The starting design was an antibody Fv directed at the phage PhiH1 repressor protein from Halobacteria. All the structures and binding outcomes described here were computed, and none was measured.

Target sequence: MRRHAEWMAHADERIVEFLADYGNHQPSQITDGLAELGPEMDYHPKYVGRRCRTLAAYGLLRNLGNGLYQVTDEGRAYLAGELDASELTRNDE

Starting design: VH: QVQLVQSGAEVKKPGSSVKVSCKASGGTFSNSAIHWVRQAPGQGLEWMGIIAGDSGTAYYNQRFKGRVTITADESTSTAYMELSSLRSEDTAVYYCARLGGYYVTYSGYAVWGQGTLVTVSS VL: DIVMTQTPLSLSVTPGQPASISCRSSQSLDNDDGYSQLHWYLQKPGQSPQLLIYEVSNRFSGVPDRFSGSGSGTDFTLKISRVEAEDVGVYYCMQNVQNPATFGQGTKLEIK

Co-folded model of the target and the binder:
Amino acid sequence: MRRHAEWMAHADERIVEFLADYGNHQPSQITDGLAELGPEMDYHPKYVGRRCRTLAAYGLLRNLGNGLYQVTDEGRAYLAGELDASELTRNDE
Amino acid sequence: QVQLVQSGAEVKKPGSSVKVSCKASGGTFSNSAIHWVRQAPGQGLEWMGIIAGDSGTAYYNQRFKGRVTITADESTSTAYMELSSLRSEDTAVYYCARLGGYYVTYSGYAVWGQGTLVTVSS
Amino acid sequence: DIVMTQTPLSLSVTPGQPASISCRSSQSLDNDDGYSQLHWYLQKPGQSPQLLIYEVSNRFSGVPDRFSGSGSGTDFTLKISRVEAEDVGVYYCMQNVQNPATFGQGTKLEIK
Repeated sequence: MRRHAEWMAHADERIVEFLADYGNHQPSQITDGLAELGPEMDYHPKYVGRRCRTLAAYGLLRNLGNGLYQVTDEGRAYLAGELDASELTRNDE
Repeated sequence: QVQLVQSGAEVKKPGSSVKVSCKASGGTFSNSAIHWVRQAPGQGLEWMGIIAGDSGTAYYNQRFKGRVTITADESTSTAYMELSSLRSEDTAVYYCARLGGYYVTYSGYAVWGQGTLVTVSS
Repeated sequence: DIVMTQTPLSLSVTPGQPASISCRSSQSLDNDDGYSQLHWYLQKPGQSPQLLIYEVSNRFSGVPDRFSGSGSGTDFTLKISRVEAEDVGVYYCMQNVQNPATFGQGTKLEIK
């Protein structure tokens, strides 16, 4: 079972999962892909982009610097239930 | 605190290859993406490509397609850029760079290597 | 490829006076999520480029507040409110909203 944190939004798990399943994508592509998977995942692209930045700040994603985001080993561990996201700290330094 | 240290200057003949190294210290290598940028003498900056994260996925500038190979060795925290079939116009300073700080949260290149001069002459 | 055009290409400034550098892109640098991925670098003589401003207007750590960035869409500006001797070098704007990342031609700033 995945171990959520209070800092996480509902969309975060879906975003990390999408990138793990489908590879590196831009926030707009993630948005479109999630909407294709189900109506409950119809998020605004601006919101998805903001969540991607937050997920990268906590280490679950990596910003590649070319418009793409990539899931990290920590992100994969979270999806596997092997990492407690509540123990992560934001680092914007 | 994160530093990128590159290999030394090289002189090469046309048609040969060069492999430049970029060693990261003071941070977690697996959480970074290493970009490569070159600068010909008296010219501007040109992006060459990137090695992404722990997956080893690389992306290249199409103008170098087939001539550039970018790799990484996590065990030594070192990225490599190899440019083949060298021409005189490949004479440049080659830089490695990465996005900000220890954890990457913004899109600018905050950390740069010192540069490696590659001179291609016959 | 997104073309980045800087003006002027050369700038000679009396110490203490302001300087302004323009950067124009051939297409919008806004992400679908509303961010503009435009950055400014300074390359001092004999050195690697160093980040000054990221995402249009955010000063990188340690950058003096006399440096400021502004703009949106395709038009961006770097301003130095009071030029000092250590500001000499070549200034570059850069986009990385899509591959390949591209730089402006550079603006050489000199003290007169």

Binder residues carry the prefix H: for the heavy chain or L: for the light chain, and residues without a prefix belong to the target. Numbering runs sequentially along each chain rather than following an antibody scheme.

In the starting model, the heavy chain gathered around the target's strand from Arg62 to Gly65. H:Ala33, H:Ile50 and H:Ala52 surrounded Leu64, H:His35 hydrogen-bonded to its backbone, and H:Leu99 lay against Asn63 and Gly65. Arg62 formed a salt bridge with H:Asp54 and hydrogen bonds with the backbones of H:Ser30 and H:Asn31, while H:Tyr59 reached Asn24 and Leu68. The light chain met Gly65 and Asn66 and extended to a target helix, where L:Tyr35 and L:Glu55 engaged Arg53.

Relative to the starting design, H:L99H made the predicted interaction with the target far weaker. The leucine, in CDR-H3, had rested on Asn63 and Gly65, and with histidine there the complex could not be modelled reliably. Glycine has no side chain, so its neighbours come close to the backbone, and a polar ring may have fitted that spot less well than an aliphatic group.

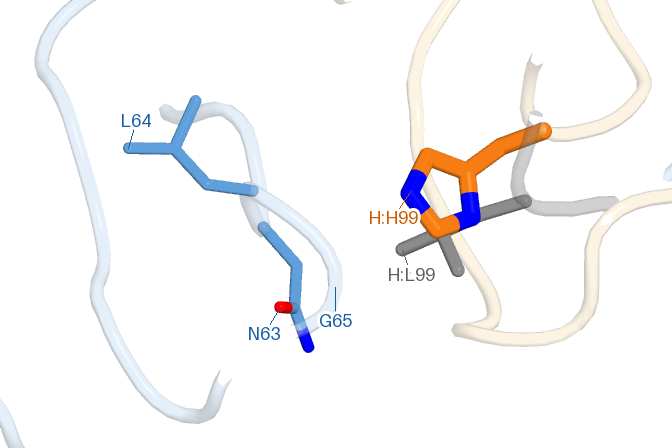
H:L99H beside target Asn63, Leu64 and Gly65, with the old side chain in gray, the new one in orange and the target residues in blue. Dashes in these pictures mark polar contacts in a single prediction; some don't hold up in repeat predictions, and the text doesn't count them.

The L:N99H variant, altered in CDR-L3, was expected to bind more weakly than the starting design. Histidine touched Asn66 just as asparagine had, but nearby L:Asn96 moved its packing and hydrogen bonding from Gly65 to Asn66, and H:Leu99 also came away from Gly65. The larger side chain may have disturbed the fit around this part of the target.

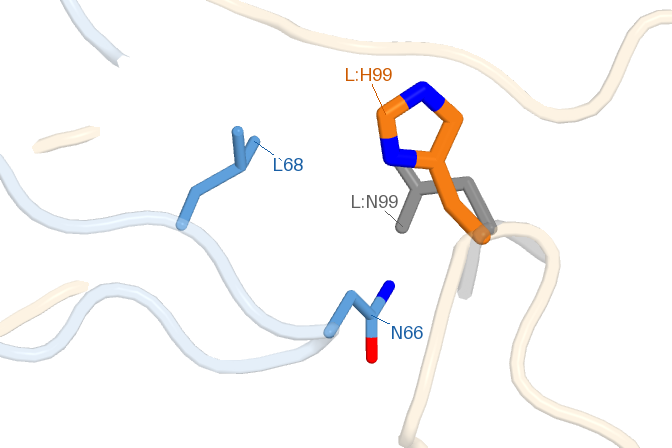
L:N99H with target Asn66 and Leu68.

H:Y103V was predicted to leave binding about as it was. In CDR-H3, the tyrosine had leaned on Asn91, whereas valine only grazed Ala57, and the backbone of H:Asn31 lost its hydrogen bond to Arg62. The aromatic ring apparently contributed little, a reminder that a visible contact need not be a valuable one. The edit was not kept.

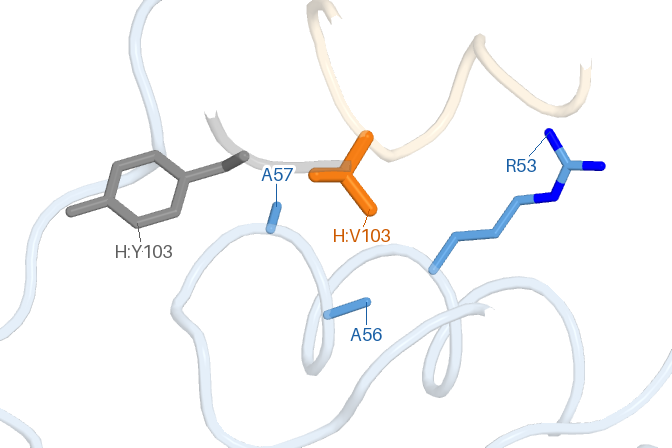
H:Y103V with target Arg53, Ala56 and Ala57, the old binder superimposed on the new pose.

Under L:D33E, computed affinity held steady. The CDR-L1 aspartate had touched Gly49, and the longer glutamate also reached Arg50 and Arg53, forming a salt bridge with the latter. Meanwhile, H:His35 lost its packing against Gly65. Arg53 already had a partner in L:Glu55, so another acid may have added little. The starting design remained the best design so far.

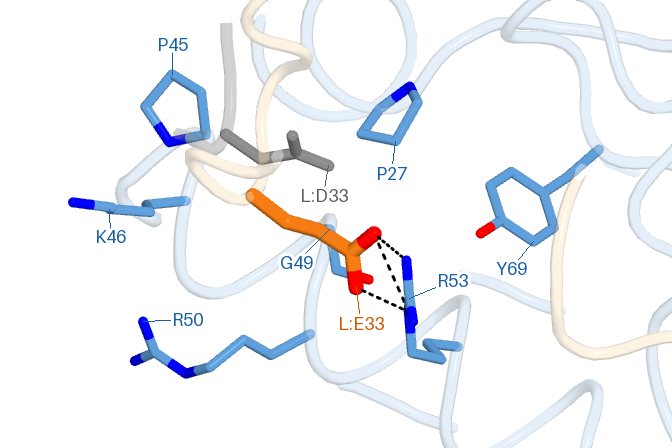
L:D33E with nearby target residues, including Gly49, Arg50 and Arg53.

The H:G56S variant gained predicted affinity and became the best design so far. Neither glycine nor serine at this CDR-H2 position made a lasting contact with the target. However, the adjacent H:Thr57 acquired a hydrogen bond to Gln70, while the backbone bond from H:Asn31 to Arg62 disappeared. Serine allows fewer backbone conformations than glycine, so the benefit may have come indirectly, through a steadier loop.

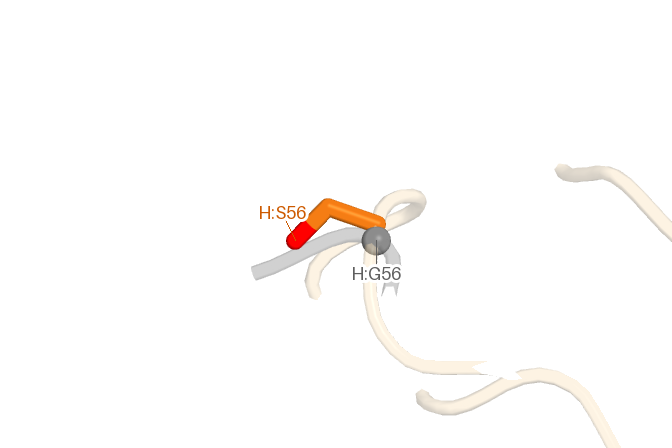
H:G56S, with no target residue near enough to be drawn.

Adding H:A33M to this new design brought a large loss in predicted binding. The CDR-H1 alanine had sat directly against Leu64, and the methionine variant yielded no trustworthy arrangement of the complex. Methionine suits a leucine partner chemically, so size was the likelier problem: the alanine's methyl group probably left room that Leu64 needed.

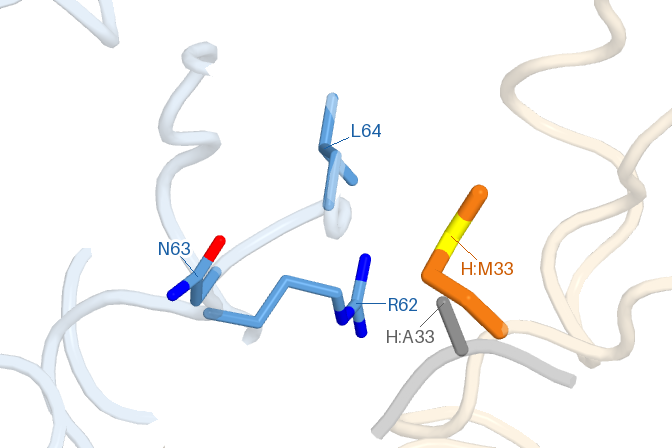
H:A33M with target Arg62, Asn63 and Leu64.

Relative to the best design so far, H:N31D made the modelled interaction neither stronger nor weaker, and it was set aside. This CDR-H1 asparagine had only brushed Arg62 and Asn91, and aspartate brushed Arg62 without forming a salt bridge. H:Ala52 took over from H:Ala33 against Leu64, and L:Asp32 gained contacts with Pro27 and Ser28, while H:Thr57 released Gln70 and H:Leu99 left Asn63. These shifts may have cancelled out.

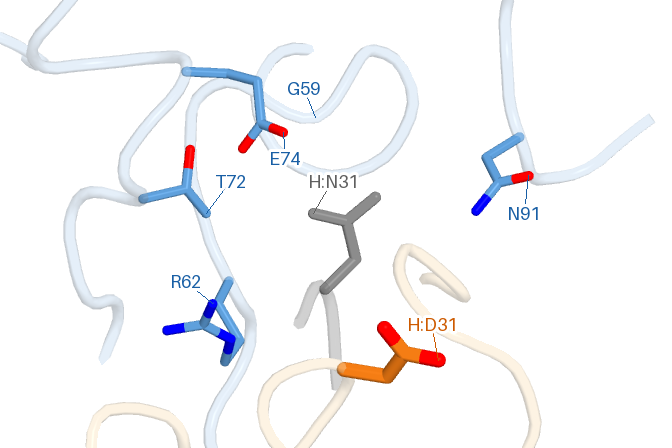
H:N31D with target Gly59, Arg62, Thr72, Glu74 and Asn91.

The L:D33M variant was expected to bind less tightly than the best design so far. Aspartate had lain against Pro27 and Gly49, but methionine kept only Gly49. New contacts appeared at Asp92, Ser28 and Asn66, yet H:His35 and L:Asn96 lost contacts with Gly65, and H:Thr57 lost its bond to Gln70. Since glutamate had been tolerated, this position seemed to prefer an acid, plausibly because it faced a helix bearing Lys46, Arg50 and Arg53.

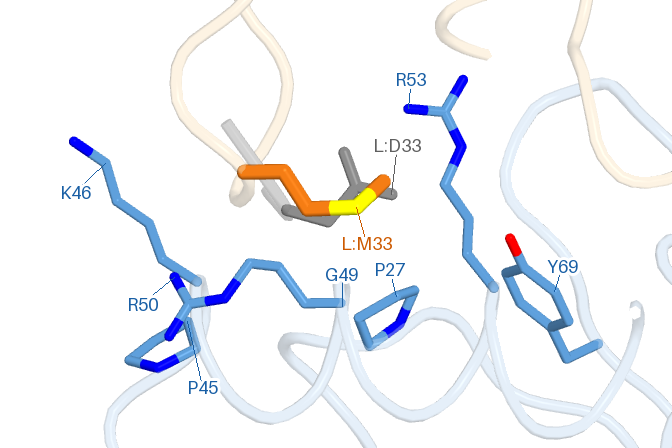
L:D33M with nearby target residues, including Pro27, Lys46, Gly49, Arg50 and Arg53.

H:Y103R was predicted to improve binding, and it was carried forward with H:G56S. Where tyrosine had simply rested on Asn91, arginine hydrogen-bonded to the backbones of Ala57 and Thr89 and lay along Tyr58 and Gly59. Its long chain ends in hydrogen-bond donors suited to backbone carbonyls, which may explain why it helped where valine had not. Elsewhere, H:Ser56 replaced H:Asp54 and H:Thr57 in bonding to Gln70, L:Asn96 met Asn66, and H:Leu99 parted from Asn63.

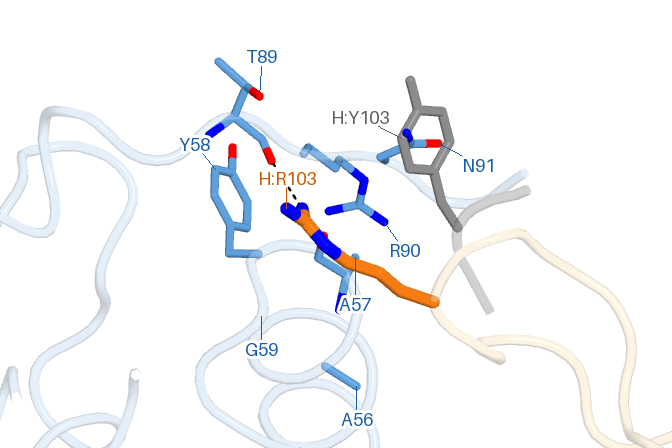
H:Y103R with nearby target residues, including Ala57, Tyr58, Gly59, Thr89 and Asn91.

When H:N31D was tried on this updated design, computed affinity again held steady, and the edit was not retained. Both side chains merely skimmed Arg62. H:Arg103 picked up Asn91, while H:Thr105 lost a hydrogen bond to the Asp92 backbone and L:Asp32 lost its packing on Ser28. In both backgrounds, placing an acid near an arginine was not enough to pair them.

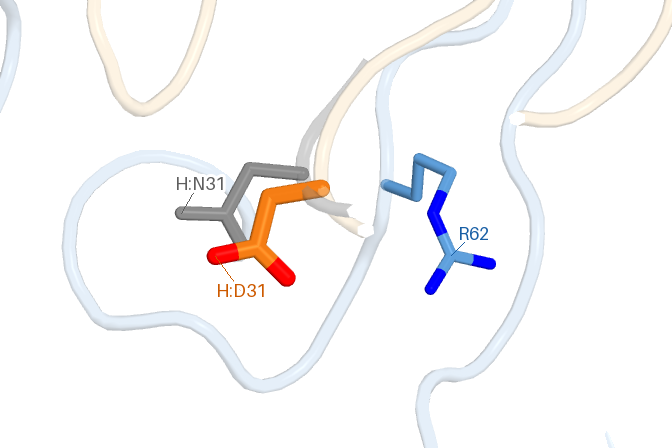
H:N31D with target Arg62.

The H:S32Y variant kept about the same predicted affinity and was not adopted. The CDR-H1 serine had made only glancing contact with Arg62, and tyrosine found no consistent partner. Other binder residues gained contacts with Asn63, Leu64 and Gln70, while CDR-H3 gave up some packing on Ala57, Tyr58 and Asn91. The extra bulk was probably tolerated because it lay outside the contact surface, unlike that of methionine at the next position.

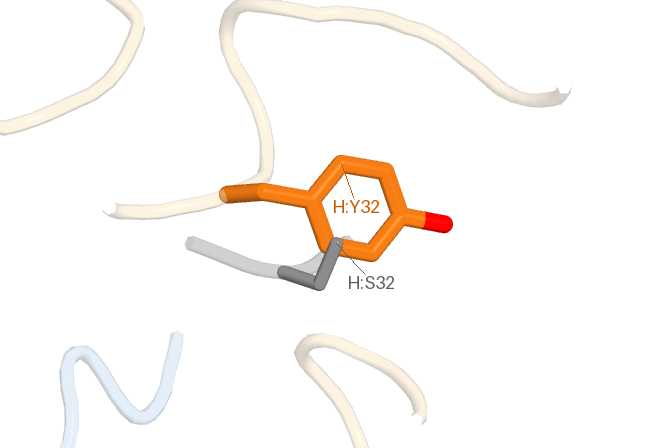
H:S32Y, with no target residue close enough to appear.

The predicted consequence of H:L99D was a large loss of binding. Aspartate preserved the leucine's contact with Gly65 and added a hydrogen bond to the Asn66 backbone, and H:Tyr109 also bonded to Asn66. However, H:Ser30 lost its bond to Arg62, H:Ser56 lost its bond to Gln70, and H:Tyr102 left Asn91. Stripping water from a charged group is costly, and the new bonds may not have repaid that cost. Together with the histidine result, this suggested a need for a nonpolar side chain.

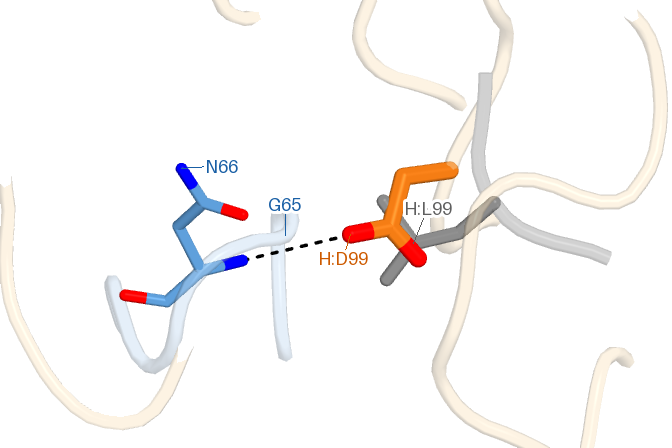
H:L99D with target Gly65 and Asn66, the old binder superimposed on the new pose.

H:S30R made the modelled interaction stronger than that of the best design so far, and it joined the retained edits. The CDR-H1 backbone kept its hydrogen bond to Arg62, while the new side chain formed a salt bridge with Asp73. H:Asn31 also gained a hydrogen bond to Glu74, and H:Thr57 settled against Leu64. The arginine did bring a positive charge close to Arg62, but engaging the acidic patch apparently outweighed both that repulsion and the loss of the bond from H:Thr105 to Asp92.

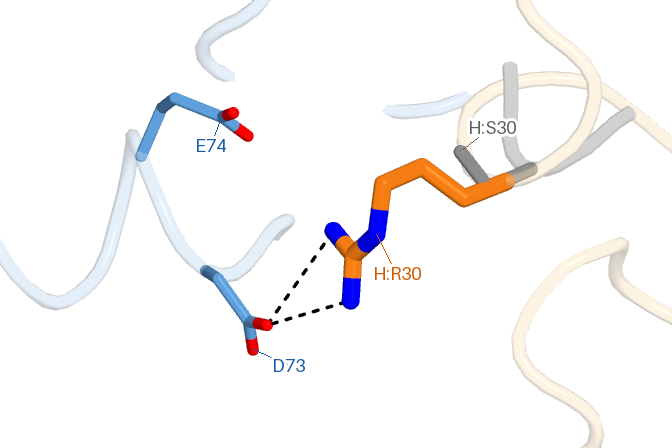
H:S30R with target Asp73 and Glu74.

The H:T57G variant was expected to bind far more weakly than this new best design. The CDR-H2 threonine had pressed against Leu64, whereas glycine scarcely reached Gln70, and no other contact changed. Removing the side chain probably uncovered part of the hydrophobic leucine. Glycine may also have loosened the loop, an effect that the contacts alone could not establish.

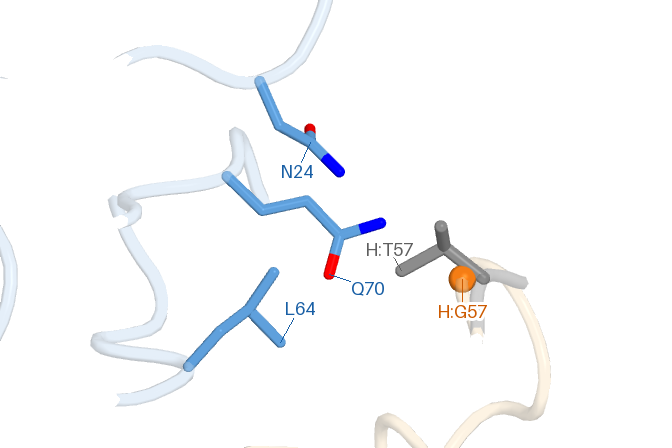
H:T57G with target Asn24, Leu64 and Gln70.

L:G34R was predicted to weaken binding. The CDR-L1 glycine had lightly touched Lys46, and arginine made no stable contact. L:Asp32 lost its backbone-to-backbone hydrogen bond with Lys46 and L:Asn99 lost its packing on Asn66, although H:Tyr109 gained a bond there. The loop may have needed glycine's conformational freedom, or the added positive charge may have been unwelcome beside Lys46.

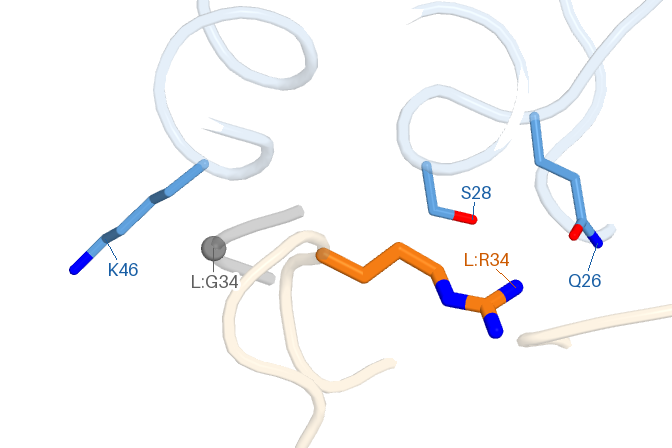
L:G34R with target Gln26, Ser28 and Lys46.

Under H:Y59G, computed affinity fell sharply. This CDR-H2 tyrosine had both hydrogen-bonded to Asn24 and lain against Leu68, and glycine did neither. H:Ile50 gained contact with Leu64, and L:Asn96 traded packing on Asn66 for a bond to the Gly65 backbone, but these adjustments evidently did not compensate. A ring tipped with a hydroxyl seemed well matched to this mixed nonpolar and polar surface.

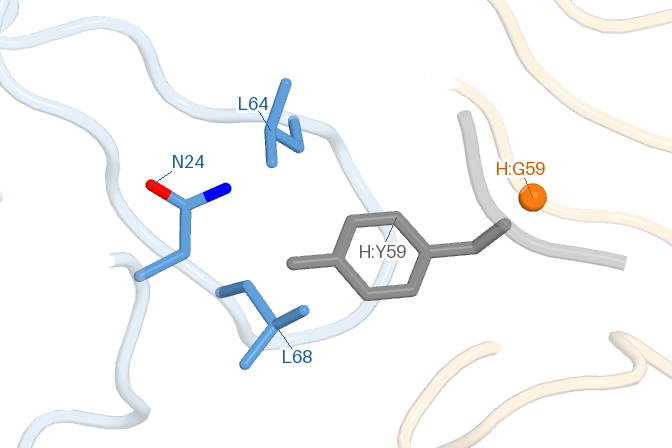
H:Y59G with target Asn24, Leu64 and Leu68.

The best design overall carried H:S30R/H:G56S/H:Y103R. It was predicted to bind far better than the starting design, and its interface was modelled with confidence.

Final design: VH: QVQLVQSGAEVKKPGSSVKVSCKASGGTFRNSAIHWVRQAPGQGLEWMGIIAGDSSTAYYNQRFKGRVTITADESTSTAYMELSSLRSEDTAVYYCARLGGYRVTYSGYAVWGQGTLVTVSS VL: DIVMTQTPLSLSVTPGQPASISCRSSQSLDNDDGYSQLHWYLQKPGQSPQLLIYEVSNRFSGVPDRFSGSGSGTDFTLKISRVEAEDVGVYYCMQNVQNPATFGQGTKLEIK

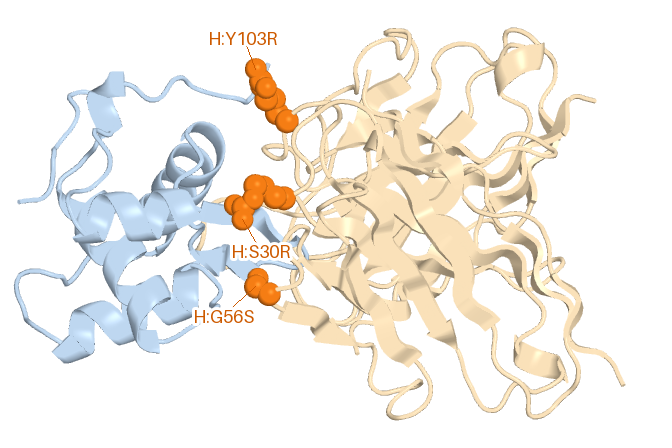
The whole final complex, with the target in pale blue, the binder in pale orange and the side chains changed by H:S30R/H:G56S/H:Y103R as orange spheres.

Taken together, the predictions favored a close fit around the target's strand residues Leu64, Gly65 and Leu68. That fit appeared to rest on a small side chain at H:Ala33, a nonpolar one at H:Leu99, the packing of H:Thr57, and a hydrogen-bonding aromatic at H:Tyr59.

Around this core, they favored H:Arg30 reaching toward Asp73, H:Ser56 near Gln70, and H:Arg103 in CDR-H3. The basis for the last preference was less certain, because in the final model that arginine rested on Asn91 without its earlier hydrogen bonds. On the light chain, they favored an acid at L:Asp33 and the retention of L:Gly34 beside the basic helix, with L:Asn99 against Asn66. The edits tried at H:Asn31 and H:Ser32 made little predicted difference.

The changes to avoid, on these predictions, were above all extra bulk at H:Ala33, polar or charged replacements for H:Leu99, and glycine in place of H:Thr57 or H:Tyr59.